# Side-chain replacements in a minibinder against the ferric uptake regulation protein

The target is the ferric uptake regulation protein, a bacterial regulator of iron-responsive genes.

Target sequence: MNERILRFESALKAAGLKLTYQRLEIYRELAKADDHPTVEILYQRLKNRMPTLSLDTIYRTLATLEEHGLITRVQTAESQAHFELTVPHHHHLICEKCGKITDFDWPAVDDAPLPEKVSCWGKVFHRKAILHGRCLGCQHILT

The site lies in the target's N-terminal region. It includes the loop K18–T20, the helical residues Y21, Q22, L24, E25 and R28, the stretch from R49 to S54, and the helix bearing D56, T57 and R60. The binder is a helical minibinder of 65 residues.

Starting binder sequence: SDEIFALLREAFPGATDEEISEFVYRLFFPDEEDRKRAAEFDEEIVIKEMERFLKEMLEEYRAEQ

Computed backbone of the complex, before any changes:
């Protein structure tokens, strides 16, 4: 927990952003989450200890943190976006039936030589695999 | 607000009241919109929210050993 907060503060300074109450509390809630919450879920989790918090504040905070690479938006088949802390070399499995997002490591993808078309295009700063499918639990559902 | 200053004076004994006030202002009310929204609430509610956060932050700082 504390090591992540120190990294977050350093990342904010590197991006030219100030540490604020709203940014820290929303970041801490995302750091505790292992289920890639939506804005509404974040709001429900935060509203009791942050009575002054609005949905607009969460949207603005997430937009700022996403713009500076501190959090990642994860799109699913659902209309609402899901969010997580940005983790290097982190890939996603997305079940198109239940919407569950599962994180996994894939060193072979991270370290693979880039195809010639990509290498000739320019510099690649990061890569992320997003695999869509149906999880084991949903494959046993006939409907 | 007197409890907020007491908490911060204890944590930062060399800080002036002006420095503490500036820190609180930048931390909790960084934008005009944040100030406007806080003004929509009873002062007691805002102060309690701020005290809760500061107490938690300072406890986490002290627990790091």
């Amino acid at each position: 927990m504390n090591e992540r907060i120190l990294r977050f503060e350093s990342a904010l300074k590197a991006a030219g952003l100030k540490l604020t109450y709203q940014r820290l509390e929303i970041y801490r809630e995302l750091a505790k989450a292992d289920d890639h919450p939506t804005v509404e879920i974040l709001y429900q989790r935060l509203k009791n200890r942050m009575p002054t918090l609005s949905l607009d504040t969460i949207y603005r905070t997430l937009a700022t943190l996403e713009e500076h690479g501190l959090i990642t938006r994860v799109q699913t088949a659902e209309s609402q976006a899901h969010f997580e802390l940005t983790v290097p070399h982190h890939h996603h499995l997305i079940c198109e039936k239940c919407g569950k997002i599962t994180d996994f490591d894939w060193p072979a993808v991270d370290d693979a030589p880039l195809p010639e078309k990509v290498s000739c295009w320019g510099k690649v700063f990061h890569r992320k695999a997003i695999l869509h499918g149906r999880c084991l639990g949903c494959q046993h559902i006939l409907t | 607000s007197d409890e907020i200053f007491a908490l911060l004076r204890e944590a930062f004994p060399g800080a002036t009241d002006e420095e503490i006030s500036e820190f609180v202002y930048r931390l909790f009310f960084p934008d005009e919109e944040d100030r406007k929204r806080a003004a929509e609430f009873d002062e007691e509610i805002v102060i309690k929210e701020m005290e809760r956060f500061l107490k938690e932050m300072l406890e986490e700082y002290r627990a790091e050993q």

All structures and binding effects described here are computed predictions, not experimental measurements. Each design is built on the best one so far, called the current lead, and is compared with it.

## 1. D34H/F41H

Engineered into the starting binder, D34H/F41H is predicted to loosen binding sharply. In the starting complex, binder D34 forms a salt bridge with target R60, and the loop residue F41 rests against target P51 and T52. The variant cannot be placed reliably on the target. Histidine removes the negative charge at one position and adds polarity at the other, so either replacement could be responsible. The starting binder remains the current lead.

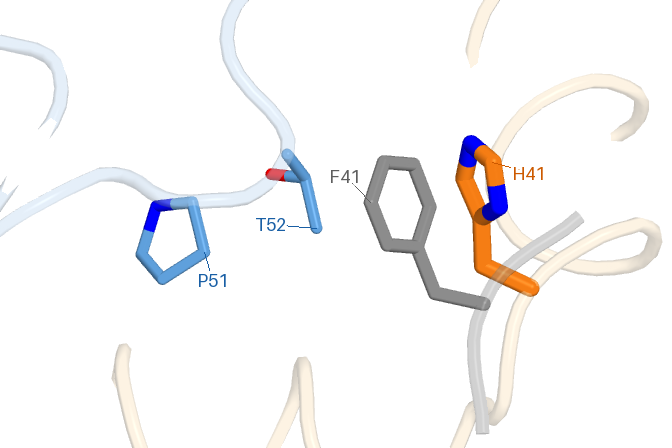
Binder F41H, overlaid on the earlier design's pose, beside target P51 and T52, with the old side chain in gray, the new one in orange and target residues in blue. In every panel, a dashed line is a polar contact in that particular model; a bond that most other predictions lack is treated as absent in the text.

## 2. F28W/F53W

The binder with F28W/F53W should bind the target far less avidly than the current lead. Binder F28, in helix 2, lies against target Y21 and hydrogen-bonds through its backbone to Q22. Binder F53, in helix 4, covers target Y21, L24 and E25. With both rings enlarged, no dependable binding arrangement emerges. Crowding around target Y21 is a plausible cause, though it cannot be assigned to either tryptophan. Both phenylalanines stay.

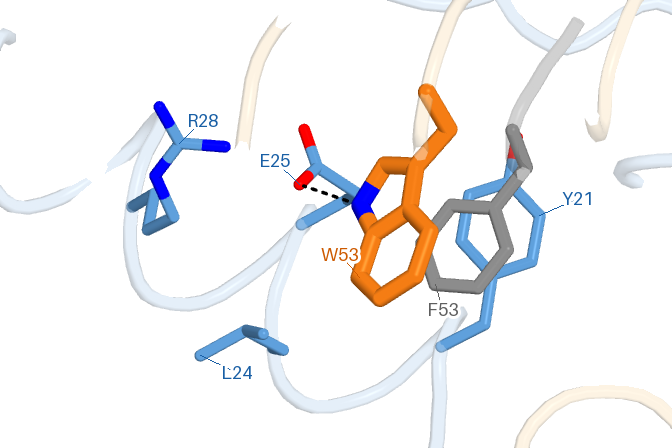
Binder F53W with target Y21, L24, E25 and R28.

## 3. D34Q/E64A

In terms of predicted binding, D34Q/E64A is an improvement over the current lead. Position 34, in binder helix 3, gives up its salt bridge to target R60. The neutral glutamine instead hydrogen-bonds to target Q22 and T57 and leans on Q22. Near the binder's C-terminus, A64 only grazes target N2, against which E64 had rested.

Elsewhere, binder R37 settles against target T52, while binder R52 comes near the like-charged target R28. The longer amide side chain appears to suit its polar neighbours, but the gain belongs to the pair of replacements. This design becomes the current lead.

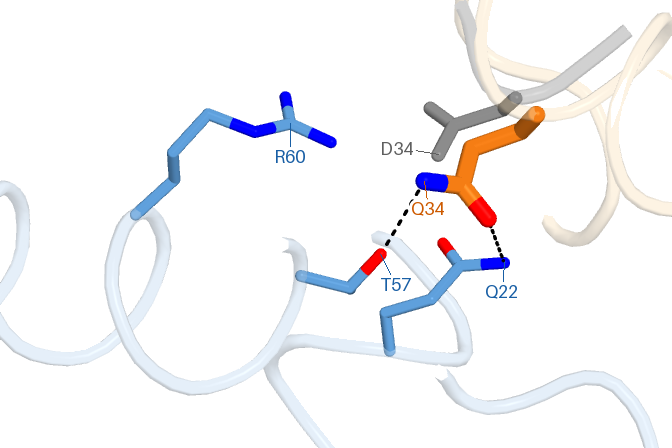
Binder D34Q with target Q22, T57 and R60.

## 4. L27A/R37M

Versus the current lead, the L27A/R37M variant is probably a much weaker binder. Binder L27, in helix 2, contacts target L19, T20 and Y21 and shares a main-chain hydrogen bond with Y21. Binder R37, in helix 3, hydrogen-bonds to the backbone of target T52 and L53. Alanine removes most of the leucine's nonpolar surface, and methionine cannot donate the arginine's hydrogen bonds. Either loss may explain why the modelled complex is uncertain. Neither replacement is kept.

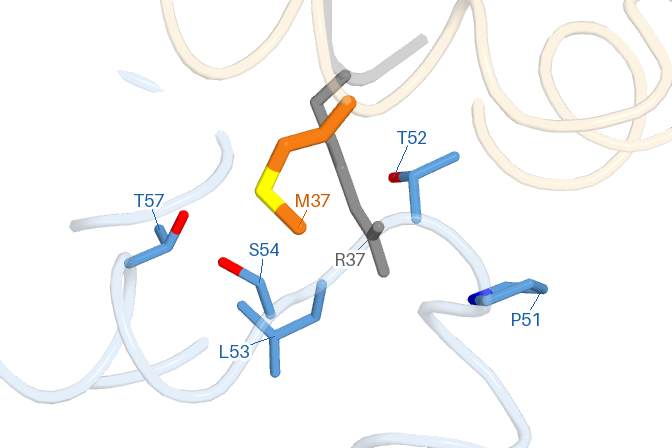
Binder R37M, overlaid on the earlier design's pose, with target P51, T52, L53, S54 and T57.

## 5. F28Y

Introduced into the current lead, F28Y is expected to weaken binding severely. The binder's F28 ring normally sits against target Y21, with its backbone bonded to target Q22, but the tyrosine variant has no well-defined position on the target. Because only a hydroxyl is added, the likely interpretation is a closely fitted space with little tolerance for extra length or polarity. F28 is retained.

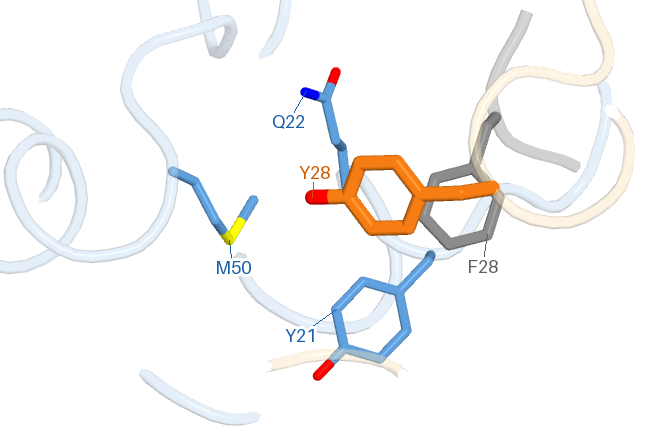
Binder F28Y with target Y21, Q22 and M50.

## 6. D42P

The binder with D42P should bind more avidly than the current lead. Position 42 lies in the loop between binder helices 3 and 4, and neither aspartate nor proline makes a lasting contact with the target. The only addition is that binder R37 now lies against target S54. Direct contacts at position 42 therefore do not explain the gain. Proline restricts backbone motion and may steady the loop that carries the neighbouring F41. This design becomes the current lead.

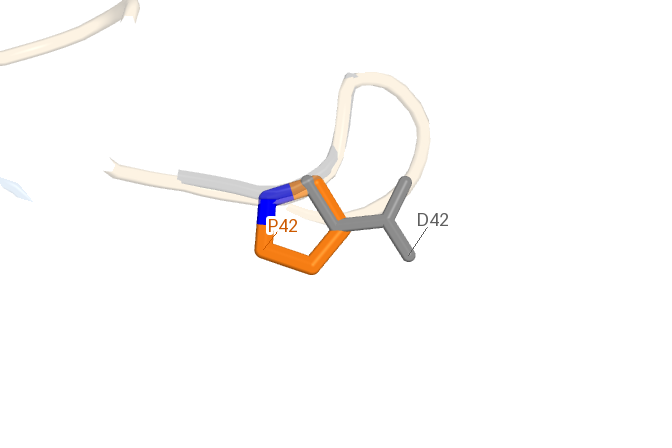
Binder D42P, with no target residue near enough to be drawn.

## 7. F28L

For predicted binding, F28L is a large step backward from the current lead. Leucine keeps the position nonpolar, but substitutes a smaller, branched side chain for the flat ring that meets target Y21, and no reliable complex results. Together with F28Y, this suggests that the position depends on the particular shape of phenylalanine as well as its hydrophobicity. The replacement is discarded.

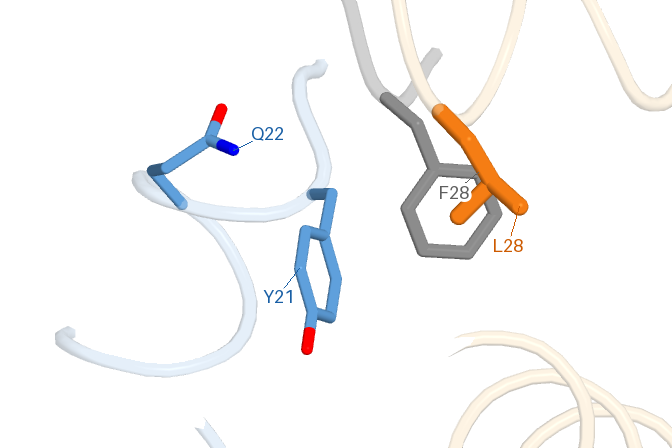
Binder F28L with target Y21 and Q22.

## 8. E49D/F53Y

Compared with the current lead, the E49D/F53Y variant is probably far weaker as a binder. Binder E49, in helix 4, hydrogen-bonds to target Y21 and to both the side chain and backbone of T52, while lying along M50 and P51. Aspartate has the same charge but may be too short to reach these partners. Tyrosine adds a hydroxyl to the binder's F53 ring, which faces target Y21, L24 and E25. The variant's placement is unresolved, and the two effects cannot be separated. The current lead stands.

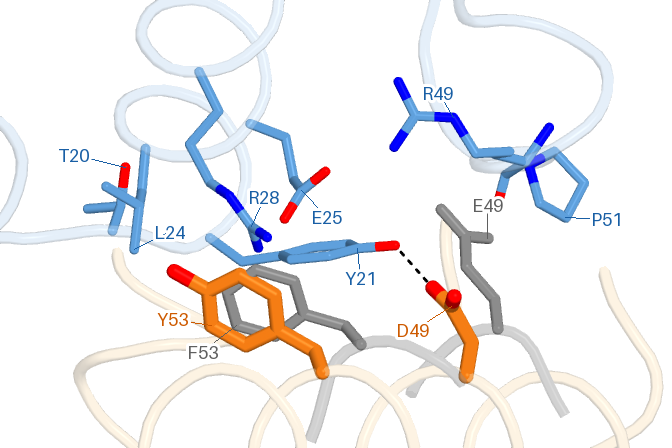
Binder E49D/F53Y with target T20, Y21, L24, E25, R28, R49 and P51.

## 9. L27H/A38L

Built into the current lead, L27H/A38L is predicted to loosen binding greatly. Binder L27 rests on target T20 and Y21, whereas A38, in helix 3, only brushes target T52. The variant yields no trustworthy binding geometry. A polar imidazole may be a poor substitute for the leucine, or the larger side chain at position 38 may crowd the target loop. Neither is carried forward.

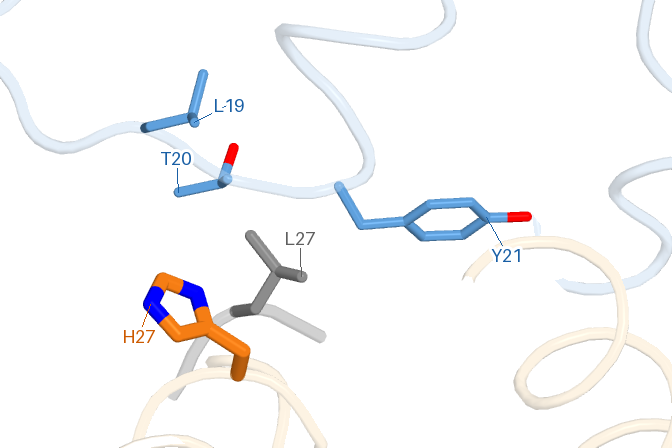
Binder L27H, overlaid on the earlier design's pose, with target L19, T20 and Y21.

## 10. R26H

The binder with R26H should bind about as avidly as the current lead. Binder R26, in helix 2, sits near target K18, placing like charges together. Histidine removes this pairing and forms no persistent contact of its own. The repulsion is presumably minor, perhaps because both flexible side chains can turn toward solvent. The current lead keeps R26.

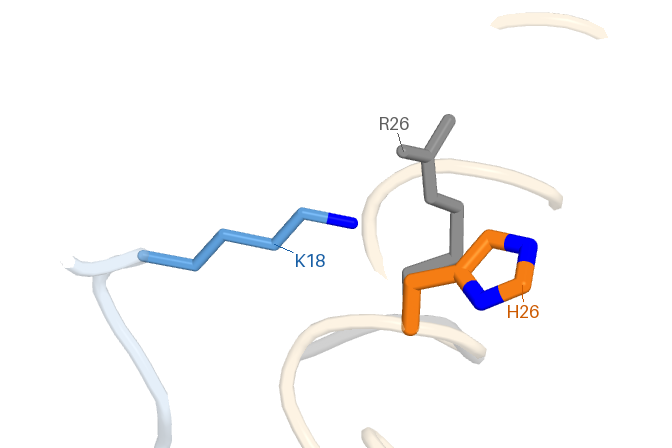
Binder R26H with target K18.

## 11. Q34V

In modelled binding, Q34V is neither a gain nor a loss relative to the current lead. Valine still contacts target Q22 but cannot make the glutamine's hydrogen bonds to Q22 and T57. Binder R37 also loses its packing against target T52 and its bond to the L53 backbone, while binder D31 gains a salt bridge with target R60. The new ion pair may offset the losses; in any case, the glutamine's hydrogen bonds appear dispensable. Q34 stays.

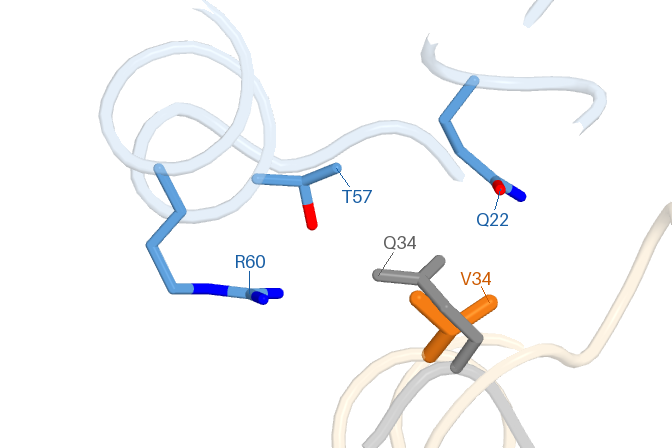
Binder Q34V with target Q22, T57 and R60.

## 12. L27F

Versus the current lead, the L27F variant is probably the stronger binder. Phenylalanine preserves the contacts with target T20 and Y21, including the main-chain hydrogen bond. It also reaches target L19, which leucine does not engage in the current lead. The like-charge approach of binder R52 to target R28 disappears as well. A broader nonpolar side chain seems to cover this target loop more completely. This design becomes the current lead.

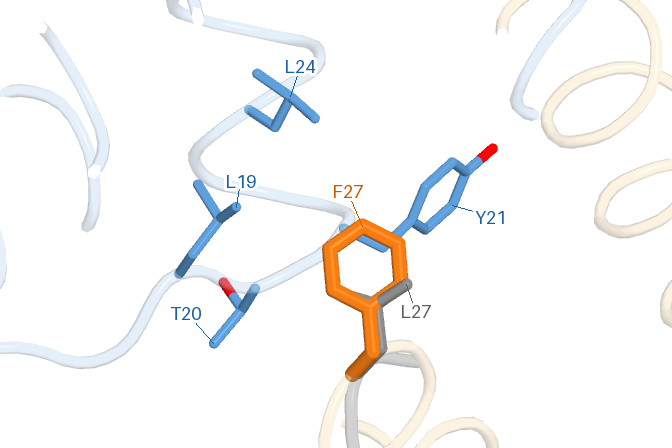
Binder L27F with target L19, T20, Y21 and L24.

## 13. I45W

Placed in the current lead, I45W is computed to weaken binding substantially. Binder I45, in helix 4, sits against target P51, whereas tryptophan maintains no contact with the target. The bulky indole probably cannot occupy the space that the compact isoleucine fills beside the proline ring. I45 is retained.

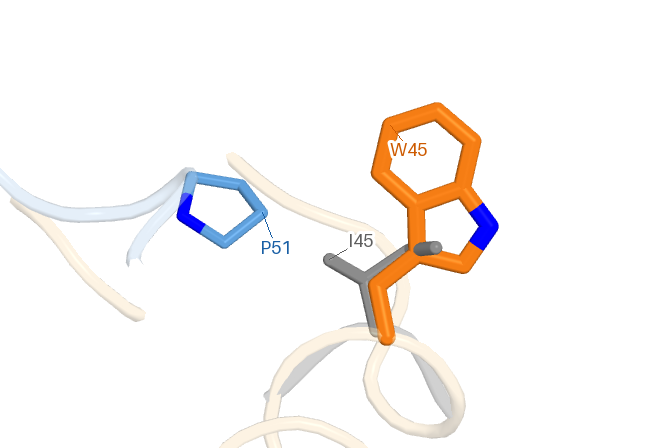
Binder I45W with target P51.

## 14. F27L/F28A

The binder with F27L/F28A should bind much less avidly than the current lead. Both phenylalanines normally contact target Y21, with binder F27 extending over L19 and T20, and without them the complex is poorly defined. Leucine at position 27 supports a defined interface in earlier leads, so the loss of that definition points mainly to F28A. This agrees with the apparent need for a closely fitting ring at position 28. The current lead is unchanged.

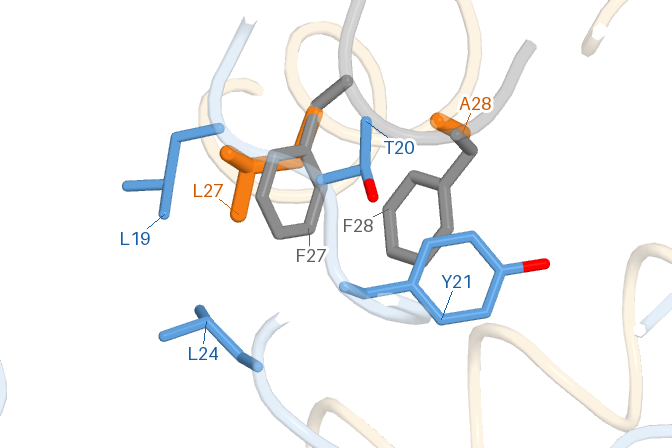
Binder F27L/F28A with target L19, T20, Y21 and L24.

## 15. F27K/E60H

In terms of expected binding, F27K/E60H is a major step backward from the current lead. Binder K27 holds none of the phenylalanine's contacts with target L19, T20 and Y21. In helix 4, binder H60 touches target M1 in place of the salt bridge from E60 to target R28.

The changes extend further. Binder P30 leaves target T20, and binder Q34 loses its packing against target Q22 and its bond to T57, although binder F29 now meets target T52. A charge at a nonpolar contact and a lost ion pair could both contribute. Neither replacement is adopted.

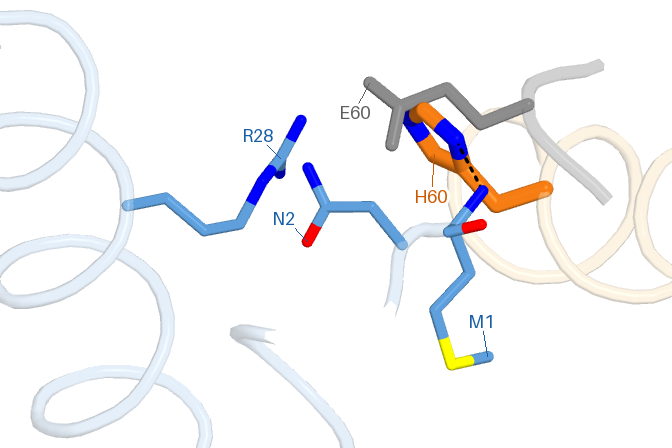
Binder E60H with target M1, N2 and R28.

## 16. R52K

Relative to the current lead, the R52K variant is probably an equally good binder. Binder R52, in helix 4, forms a salt bridge with target E25 and hydrogen-bonds to target Y21 and the R49 backbone. Lysine makes only slight contact with target R49. The contacts do not readily explain why so much can be lost at no evident cost, though relief of repulsion from target R49 may compensate. R52 stays.

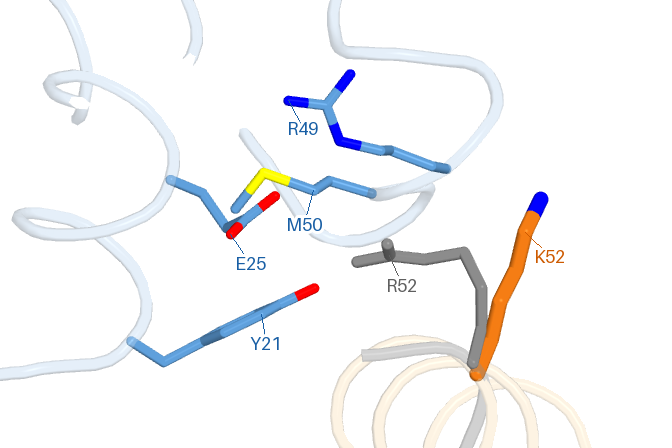
Binder R52K with target Y21, E25, R49 and M50.

## 17. Y61N

Engineered into the current lead, Y61N is predicted to preserve binding. Tyrosine and asparagine at this position in helix 4 both merely skim target N2. Binder M57 loses its contact with target R28, without apparent penalty. This edge of the interface seems to contribute little, and the current lead keeps Y61.

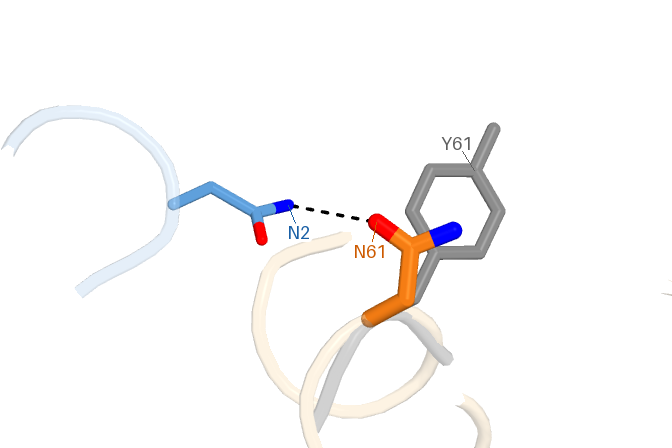
Binder Y61N with target N2.

## Final design and target preferences

The best design is that of section 12, which carries L27F/D34Q/D42P/E64A. It is predicted to bind far more strongly than the starting binder, and its interface is modelled with confidence.

Final binder sequence: SDEIFALLREAFPGATDEEISEFVYRFFFPDEEQRKRAAEFPEEIVIKEMERFLKEMLEEYRAAQ

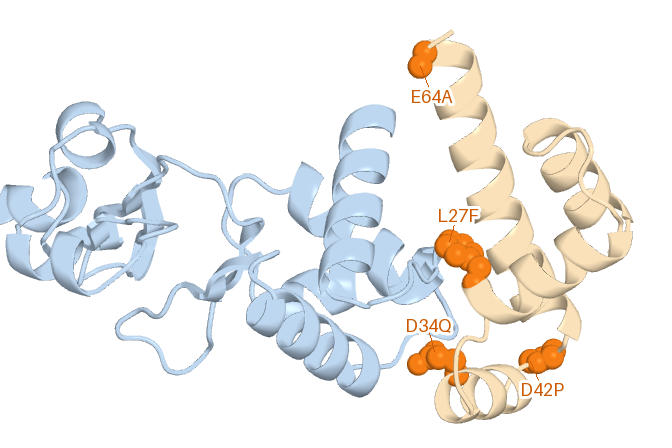
The final complex, with the target in pale blue, the binder in pale orange and side chains that differ from the start as orange spheres.

The predictions favor a close nonpolar fit around target Y21. Binder position 28 calls for phenylalanine, and position 27 prefers phenylalanine to leucine. At target P51, the compact binder I45 is favored over tryptophan, and proline at binder position 42 appears to help indirectly. Binder F41 and F53 add nonpolar contacts, while E49 and R37 hydrogen-bond to the target loop around T52. These residues are best retained, although they were replaced only in paired designs, as was binder E60, the partner of target R28.

There is more latitude at binder positions 26, 34, 52 and 61, where histidine, valine, lysine and asparagine, respectively, leave predicted binding about the same. The changes to avoid are smaller or hydroxylated side chains at position 28, excess bulk at position 45 and, on less direct evidence, polar or charged side chains at position 27.